Q: What is the target?

A: A DUF4365 domain-containing protein from Pseudomonadota, possibly just one domain of it. Every structure and outcome discussed here is computed, not measured.

Q: The binder is a nanobody, and both chains are numbered sequentially, without an antibody scheme.

The target is: MDALLADSDTKEAYSIAYVCAVAASAGYAVATRHHDRDSIDLTIEAGESMRLKIDIQIKATVNLDGDGTTFRYALKQKNYDDLRIETQTPRILVVLHLPPEKEHWLTILDQELTLRNCAYWVCLTGLPVNDNQTSTTIDVPASNSFNTESLIELMRKSRSGRIS

The starting binder is: EVQLVESGGGLVQAGGSLRLSCAASGFTGRIIAMYWYRQAPGKEREWVAAILFFGSTFYADSVKGRFTISRDNSKNTVYLQMNSLKPEDTAVYYCNVLIMESKHHLDNYWGQGTQVTVSS

A model of the two together, with the target as the first chain:
Amino acid sequence: MDALLADSDTKEAYSIAYVCAVAASAGYAVATRHHDRDSIDLTIEAGESMRLKIDIQIKATVNLDGDGTTFRYALKQKNYDDLRIETQTPRILVVLHLPPEKEHWLTILDQELTLRNCAYWVCLTGLPVNDNQTSTTIDVPASNSFNTESLIELMRKSRSGRIS
Amino acid sequence: EVQLVESGGGLVQAGGSLRLSCAASGFTGRIIAMYWYRQAPGKEREWVAAILFFGSTFYADSVKGRFTISRDNSKNTVYLQMNSLKPEDTAVYYCNVLIMESKHHLDNYWGQGTQVTVSS
């Protein structure tokens, strides 16, 4: 194959696959909305109920700095301005932290597949408007691991229409 | 243009087996996930199984242990081996493929469906 994805496209593909794996492990479906005009990349839907939904914007980065309790992530201003607004379907940001070396993003062994490192989630709904032009640095709690247990809890909260 | 062609459906007695195929063509970029869904008459469509980019497989509870999803990457084809079929498995089965094109273009594509009918 002569054509290769750029590194940013590859990071996005891995982050989407990560979210798909977490959703599937929790028994949830993943969909896209081709005509959706907001910045949301994926919708996770409950299988049989189909009424429980959460919208997810996904980012991948090799640079996720933190103090052991909280990561700091520079989010494009248009995404911040969009994600802070309350919507009928709850929305979260998921950030996949990747190692700097591409060779370490995915490892396949005989008995296991490892996609490094971890993804974290945050809900920005209701955060204040600001005058920033290019980006807003947001706090992503290190305790907000995006995994099967946390997704089940998030979907449970989406039943009431609020997740934070 | 992306095309998905399902095959392998049909009529089978309860306890029997069928193998569905879905071949994807007409795309550029990378397949992120391949799915099977089904829709019984008068019901909403439900997810059945997934196989992800790196090979991991997942199943709805109702089919675990009976259905197996697999793929052939050289043919861009996903399969669903359905064993121990029950009348409740009667549905139109749809292939769905999540494709990331060369730029932030992520879309699901649907096949036209193949009928599976399980008689008691």

Where is the site?

A: On the target's helical surface between Asp9 and Ser25, with neighboring strands and loops. The starting binder has no reliable modelled placement, so its contacts are unknown.

Q: The first step is F54G, removing a ring from the binder's CDR2. Is the prediction better, worse or a tie?

A: Worse. Neither version settles on the target, so no contact explains it. The starting design remains the baseline.

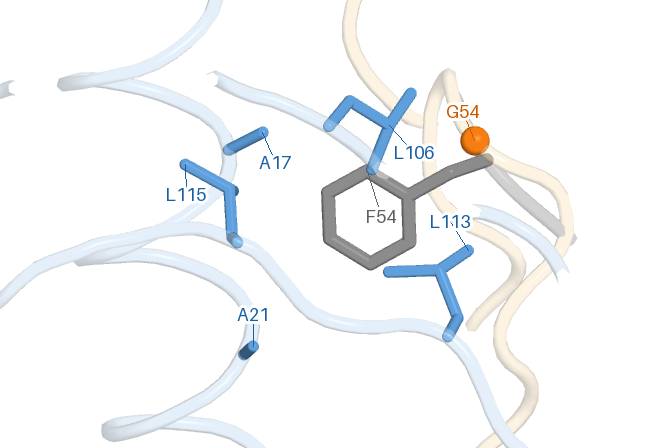
F54G near target Ala17, Ala21 and Leu113, with the old side chain gray, the new one orange and target residues blue. Throughout, dashed lines are the polar contacts of just the one model drawn; some don't hold up in repeat predictions, and the text doesn't count them.

Q: L52V shortens a CDR2 leucine. Is that bad news for binding?

A: Yes, predicted binding suffers. Valine keeps the hydrophobic character with less reach, but the placement is too uncertain to blame that.

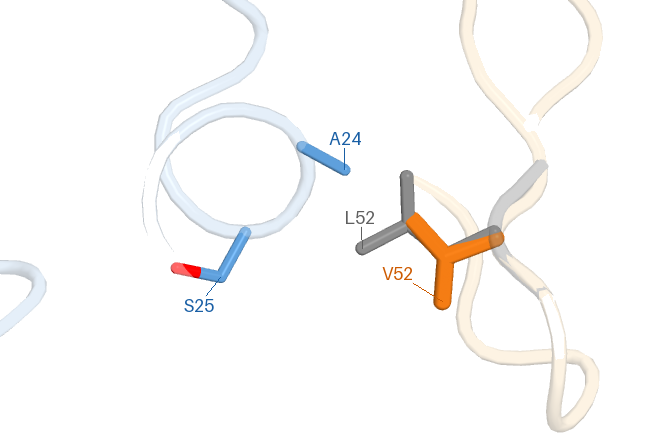
L52V in an overlay, with target Ala24 and Ser25.

Q: Should I expect D107I, in CDR3, to leave binding intact or change it?

A: Expect a change for the worse. A carboxylate gives way to a greasy side chain, with no trustworthy interface to show why that matters.

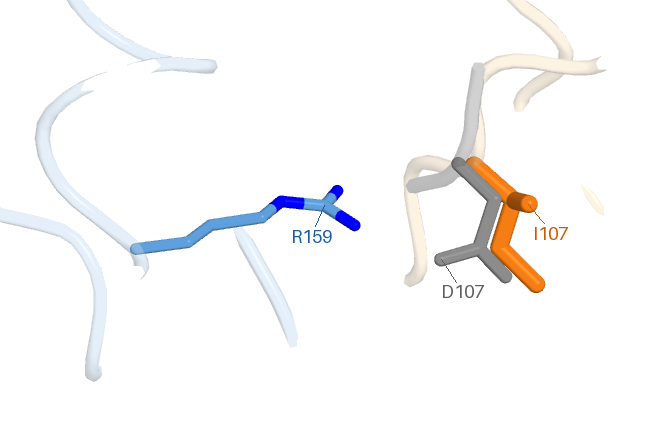
D107I in an overlay, with target Arg159.

Q: Does F58G/D107F, taking a ring from CDR2 and adding one to CDR3, weaken or strengthen the association?

A: It weakens it, as modelled. The placement stays unresolved, and the two mutations cannot be judged separately.

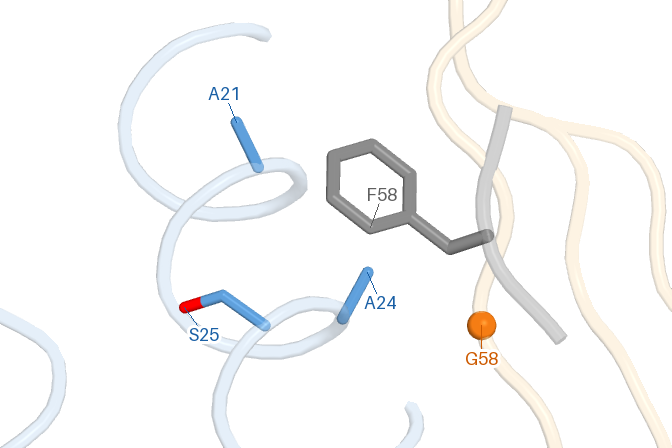
F58G beside target Ala21, Ala24 and Ser25.

Q: Claim: L106A, trimming a CDR3 leucine, binds about as well as the baseline. True or false?

A: False; it is predicted to bind worse. Alanine offers less hydrophobic surface, though there is no dependable complex in which to trace the loss.

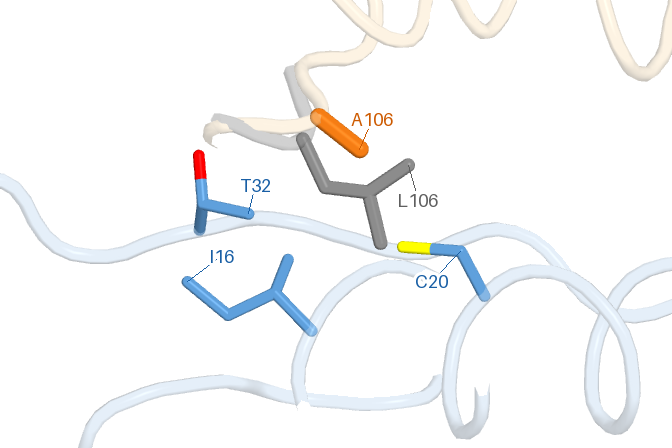
L106A in an overlay, with target Ile16, Cys20 and Thr32.

Q: L52F/N108S enlarges a CDR2 side chain and shrinks a polar one in CDR3. Better, worse or a tie?

A: Worse in the prediction. The binder still finds no clear position, and either mutation could be responsible.

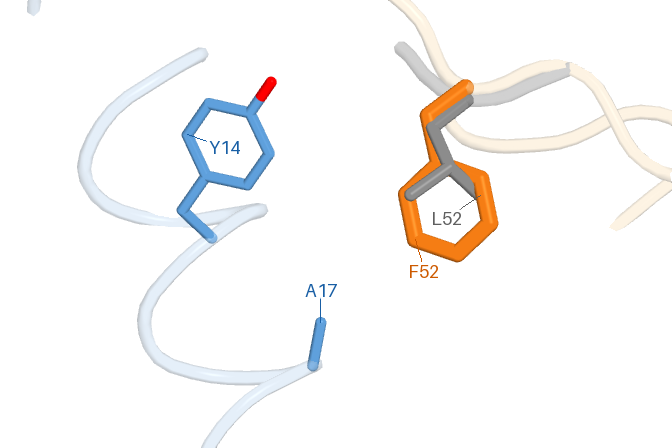
L52F in an overlay, with target Tyr14 and Ala17.

Q: Is F58L, swapping the CDR2 ring for a branched chain, bad news?

A: Yes, computed binding drops, again with no reliable contacts to explain it.

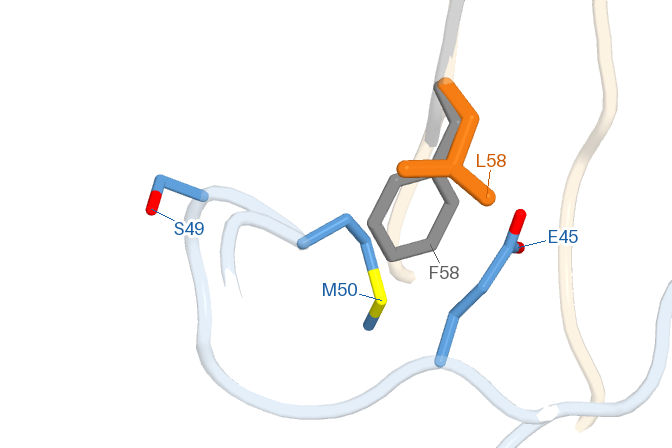
F58L in an overlay, with target Glu45, Ser49 and Met50.

Q: Should I expect F54A, leaving just a methyl group, to keep binding intact or change it?

A: Expect it to worsen, as with glycine. Both results hint that bulk helps here, but neither comes with a credible placement. None of the mutations so far is kept.

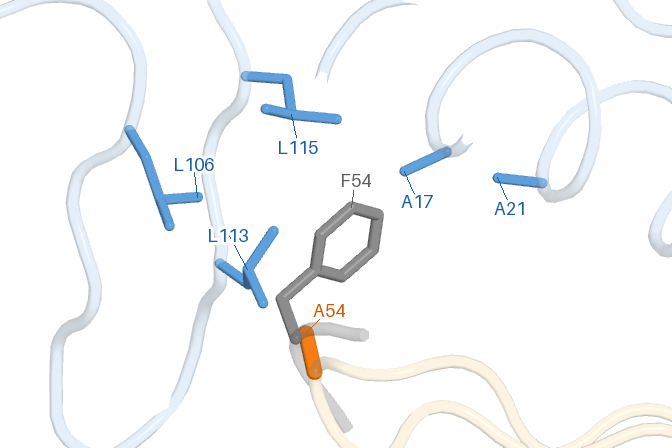
F54A near target Ala17, Ala21 and Leu113.

Q: M100Y replaces a CDR3 methionine that has no established contacts. Does it weaken or strengthen the association?

A: It greatly strengthens the predicted association, and a well-defined complex appears. Binder Tyr100 lies against target Leu5, Asp9, Glu12, Ala13, Ile16 and Ile40, and hydrogen-bonds to Asp9 and Glu12. Tyrosine probably suits this mixed patch because it offers both a ring for the nonpolar side chains and hydrogen bonding for the acids. This becomes the baseline.

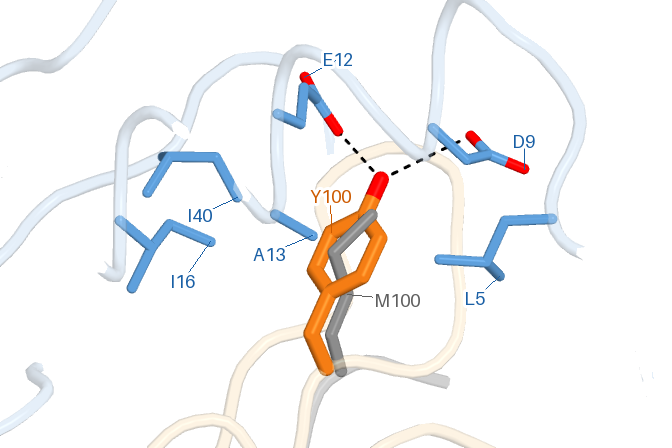
M100Y among target Leu5, Asp9, Glu12, Ala13, Ile16 and Ile40.

Q: In this baseline, binder Phe58 rests on target Ala21, Ala24 and Ser25. Claim: F58L now binds about equally. True or false?

A: False; it is predicted to bind far worse, and the defined placement is lost. Those small target residues likely form a shallow surface that a broad ring covers better than leucine can. Phe58 stays.

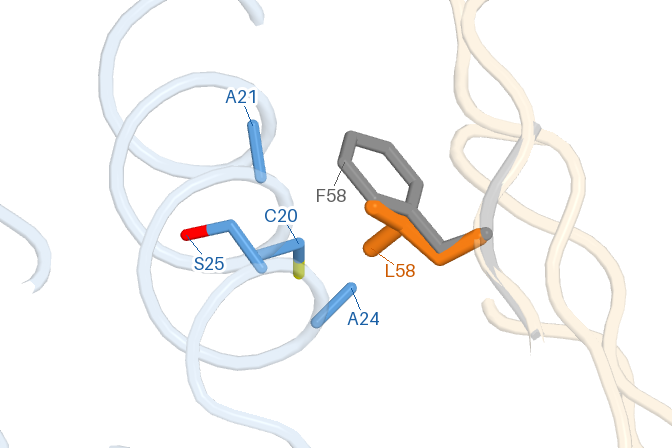
F58L in an overlay, with target Cys20, Ala21, Ala24 and Ser25.

Q: Binder Ile32, in CDR1, sits against target Ala13, Ile16 and Ala17. Is I32S better, worse or a tie?

A: Far worse by prediction, with no reliable complex left. A small polar serine presumably cannot cover that hydrophobic stretch of helix. Ile32 stays.

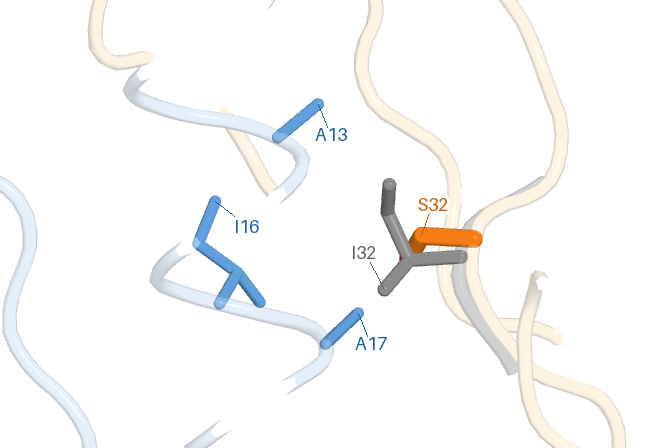
I32S in an overlay, with target Ala13, Ile16 and Ala17.

Q: Binder Arg30, also in CDR1, leans on target Leu5. Is R30I bad news?

A: No, good news: predicted binding rises. Yet Ile30 only grazes Leu5, and binder His105 loses a hydrogen bond to target Arg37. A nonpolar neighbor may suit leucine better than a charged one, but the contacts do not explain the gain. R30I joins the baseline.

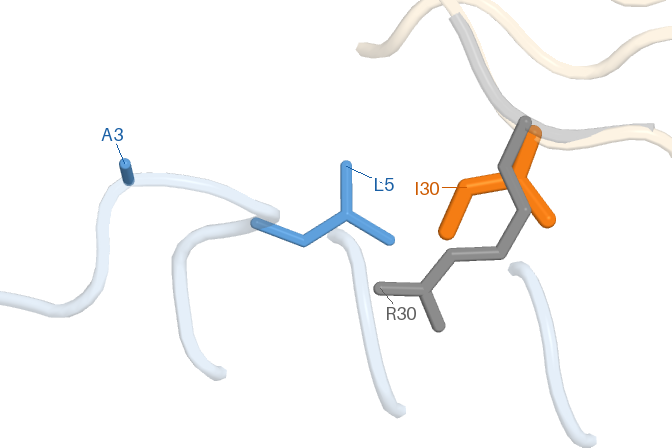
R30I beside target Ala3 and Leu5.

Q: Binder Tyr100 now touches target Asp9, Glu12, Ala13, Ile16 and Ile40, hydrogen-bonding to both acids. Should I expect Y100M to leave binding intact or change it?

A: Expect a large change for the worse. Met100 still meets Asp9, Glu12 and Ala13, but loses the hydrogen bonds and the isoleucine contacts. Nearby, binder Lys103 and His104 lose their backbone hydrogen bonds to target Asp9 and Glu12 respectively, and His104 leaves target Asp38. A new contact between binder Glu44 and target Ser49 does not compensate. Tyrosine seems to hold the surrounding loop in place too, and it stays.

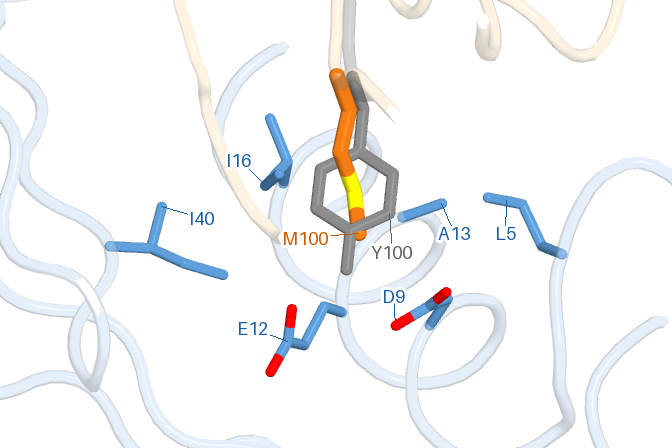
Y100M among target Leu5, Asp9, Glu12, Ala13, Ile16 and Ile40.

Q: Binder Leu52 contacts target Cys20 and Ala21, while binder Ser102 just brushes target Asp9 and Arg37. Does L52M/S102G weaken or strengthen the association?

A: It strengthens it, as modelled. Met52 keeps the same partners, and Gly102 lightly skims target Leu5 and Asp9. Binder Trp47 gains contact with target Ala24, Phe53 with Ala17, and Tyr100 with Leu5. Binder Phe54 loses target Tyr14, and His104 loses Ile40. A flexible methionine or a freer glycine backbone may let the binder settle more snugly, but neither can be credited alone. Both enter the baseline.

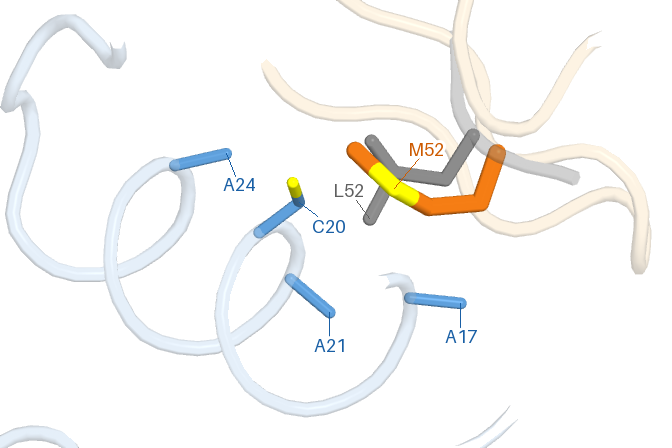
L52M beside target Ala17, Cys20, Ala21 and Ala24.

Q: Binder Phe58 covers target Ala21, Ala24 and Ser25, and the backbone of binder Lys103 hydrogen-bonds to target Asp9. Claim: F58Q/K103R binds about as well as the baseline. True or false?

A: False; it is predicted to bind worse. Gln58 keeps Ala24 and Ser25 but loses Ala21. Arg103 preserves the backbone bond, and binder Phe54 regains target Tyr14. Losing the ring is a plausible cause, given the leucine results, though the arginine may contribute. Neither is kept.

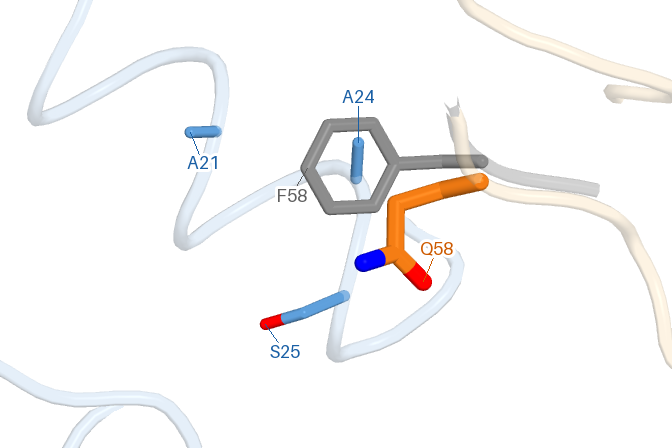
F58Q beside target Ala21, Ala24 and Ser25.

Q: Which design is best overall?

A: The one carrying R30I/L52M/M100Y/S102G, which is predicted to bind far better than the start, with a confidently modelled interface.

Its sequence is: EVQLVESGGGLVQAGGSLRLSCAASGFTGIIIAMYWYRQAPGKEREWVAAIMFFGSTFYADSVKGRFTISRDNSKNTVYLQMNSLKPEDTAVYYCNVLIYEGKHHLDNYWGQGTQVTVSS

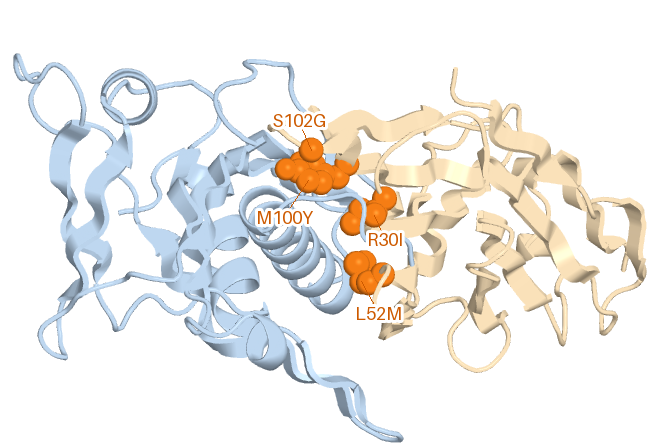
The whole final complex, with the target pale blue, the binder pale orange and side chains that differ from the start as orange spheres.

Q: What does this target want from a binder?

A: Above all, the predictions favor tyrosine at binder position 100, combining nonpolar contact with hydrogen bonds to target Asp9 and Glu12. Along the helical surface, they favor hydrophobic Ile32 over target Ala13, Ile16 and Ala17, and aromatic Phe58 over Ala21, Ala24 and Ser25. Isoleucine beats arginine at position 30, and Met52 with Gly102 helps as a pair.

Other modelled contacts are less well tested. Binder Trp47, Phe53 and Phe54 add aromatic cover, and Leu106 nestles against target Ile16, Thr32, Ile40 and Leu42. Binder Lys103, His104, Asp107 and Asn108 hydrogen-bond to target Asp9, Glu12, His34 and the Thr32 backbone, respectively.

The predictions argue against methionine at binder position 100, serine at 32 and giving up the ring at 58. More tentatively, they discourage shrinking Phe54 or Leu106, putting valine at 52, or making Asp107 hydrophobic.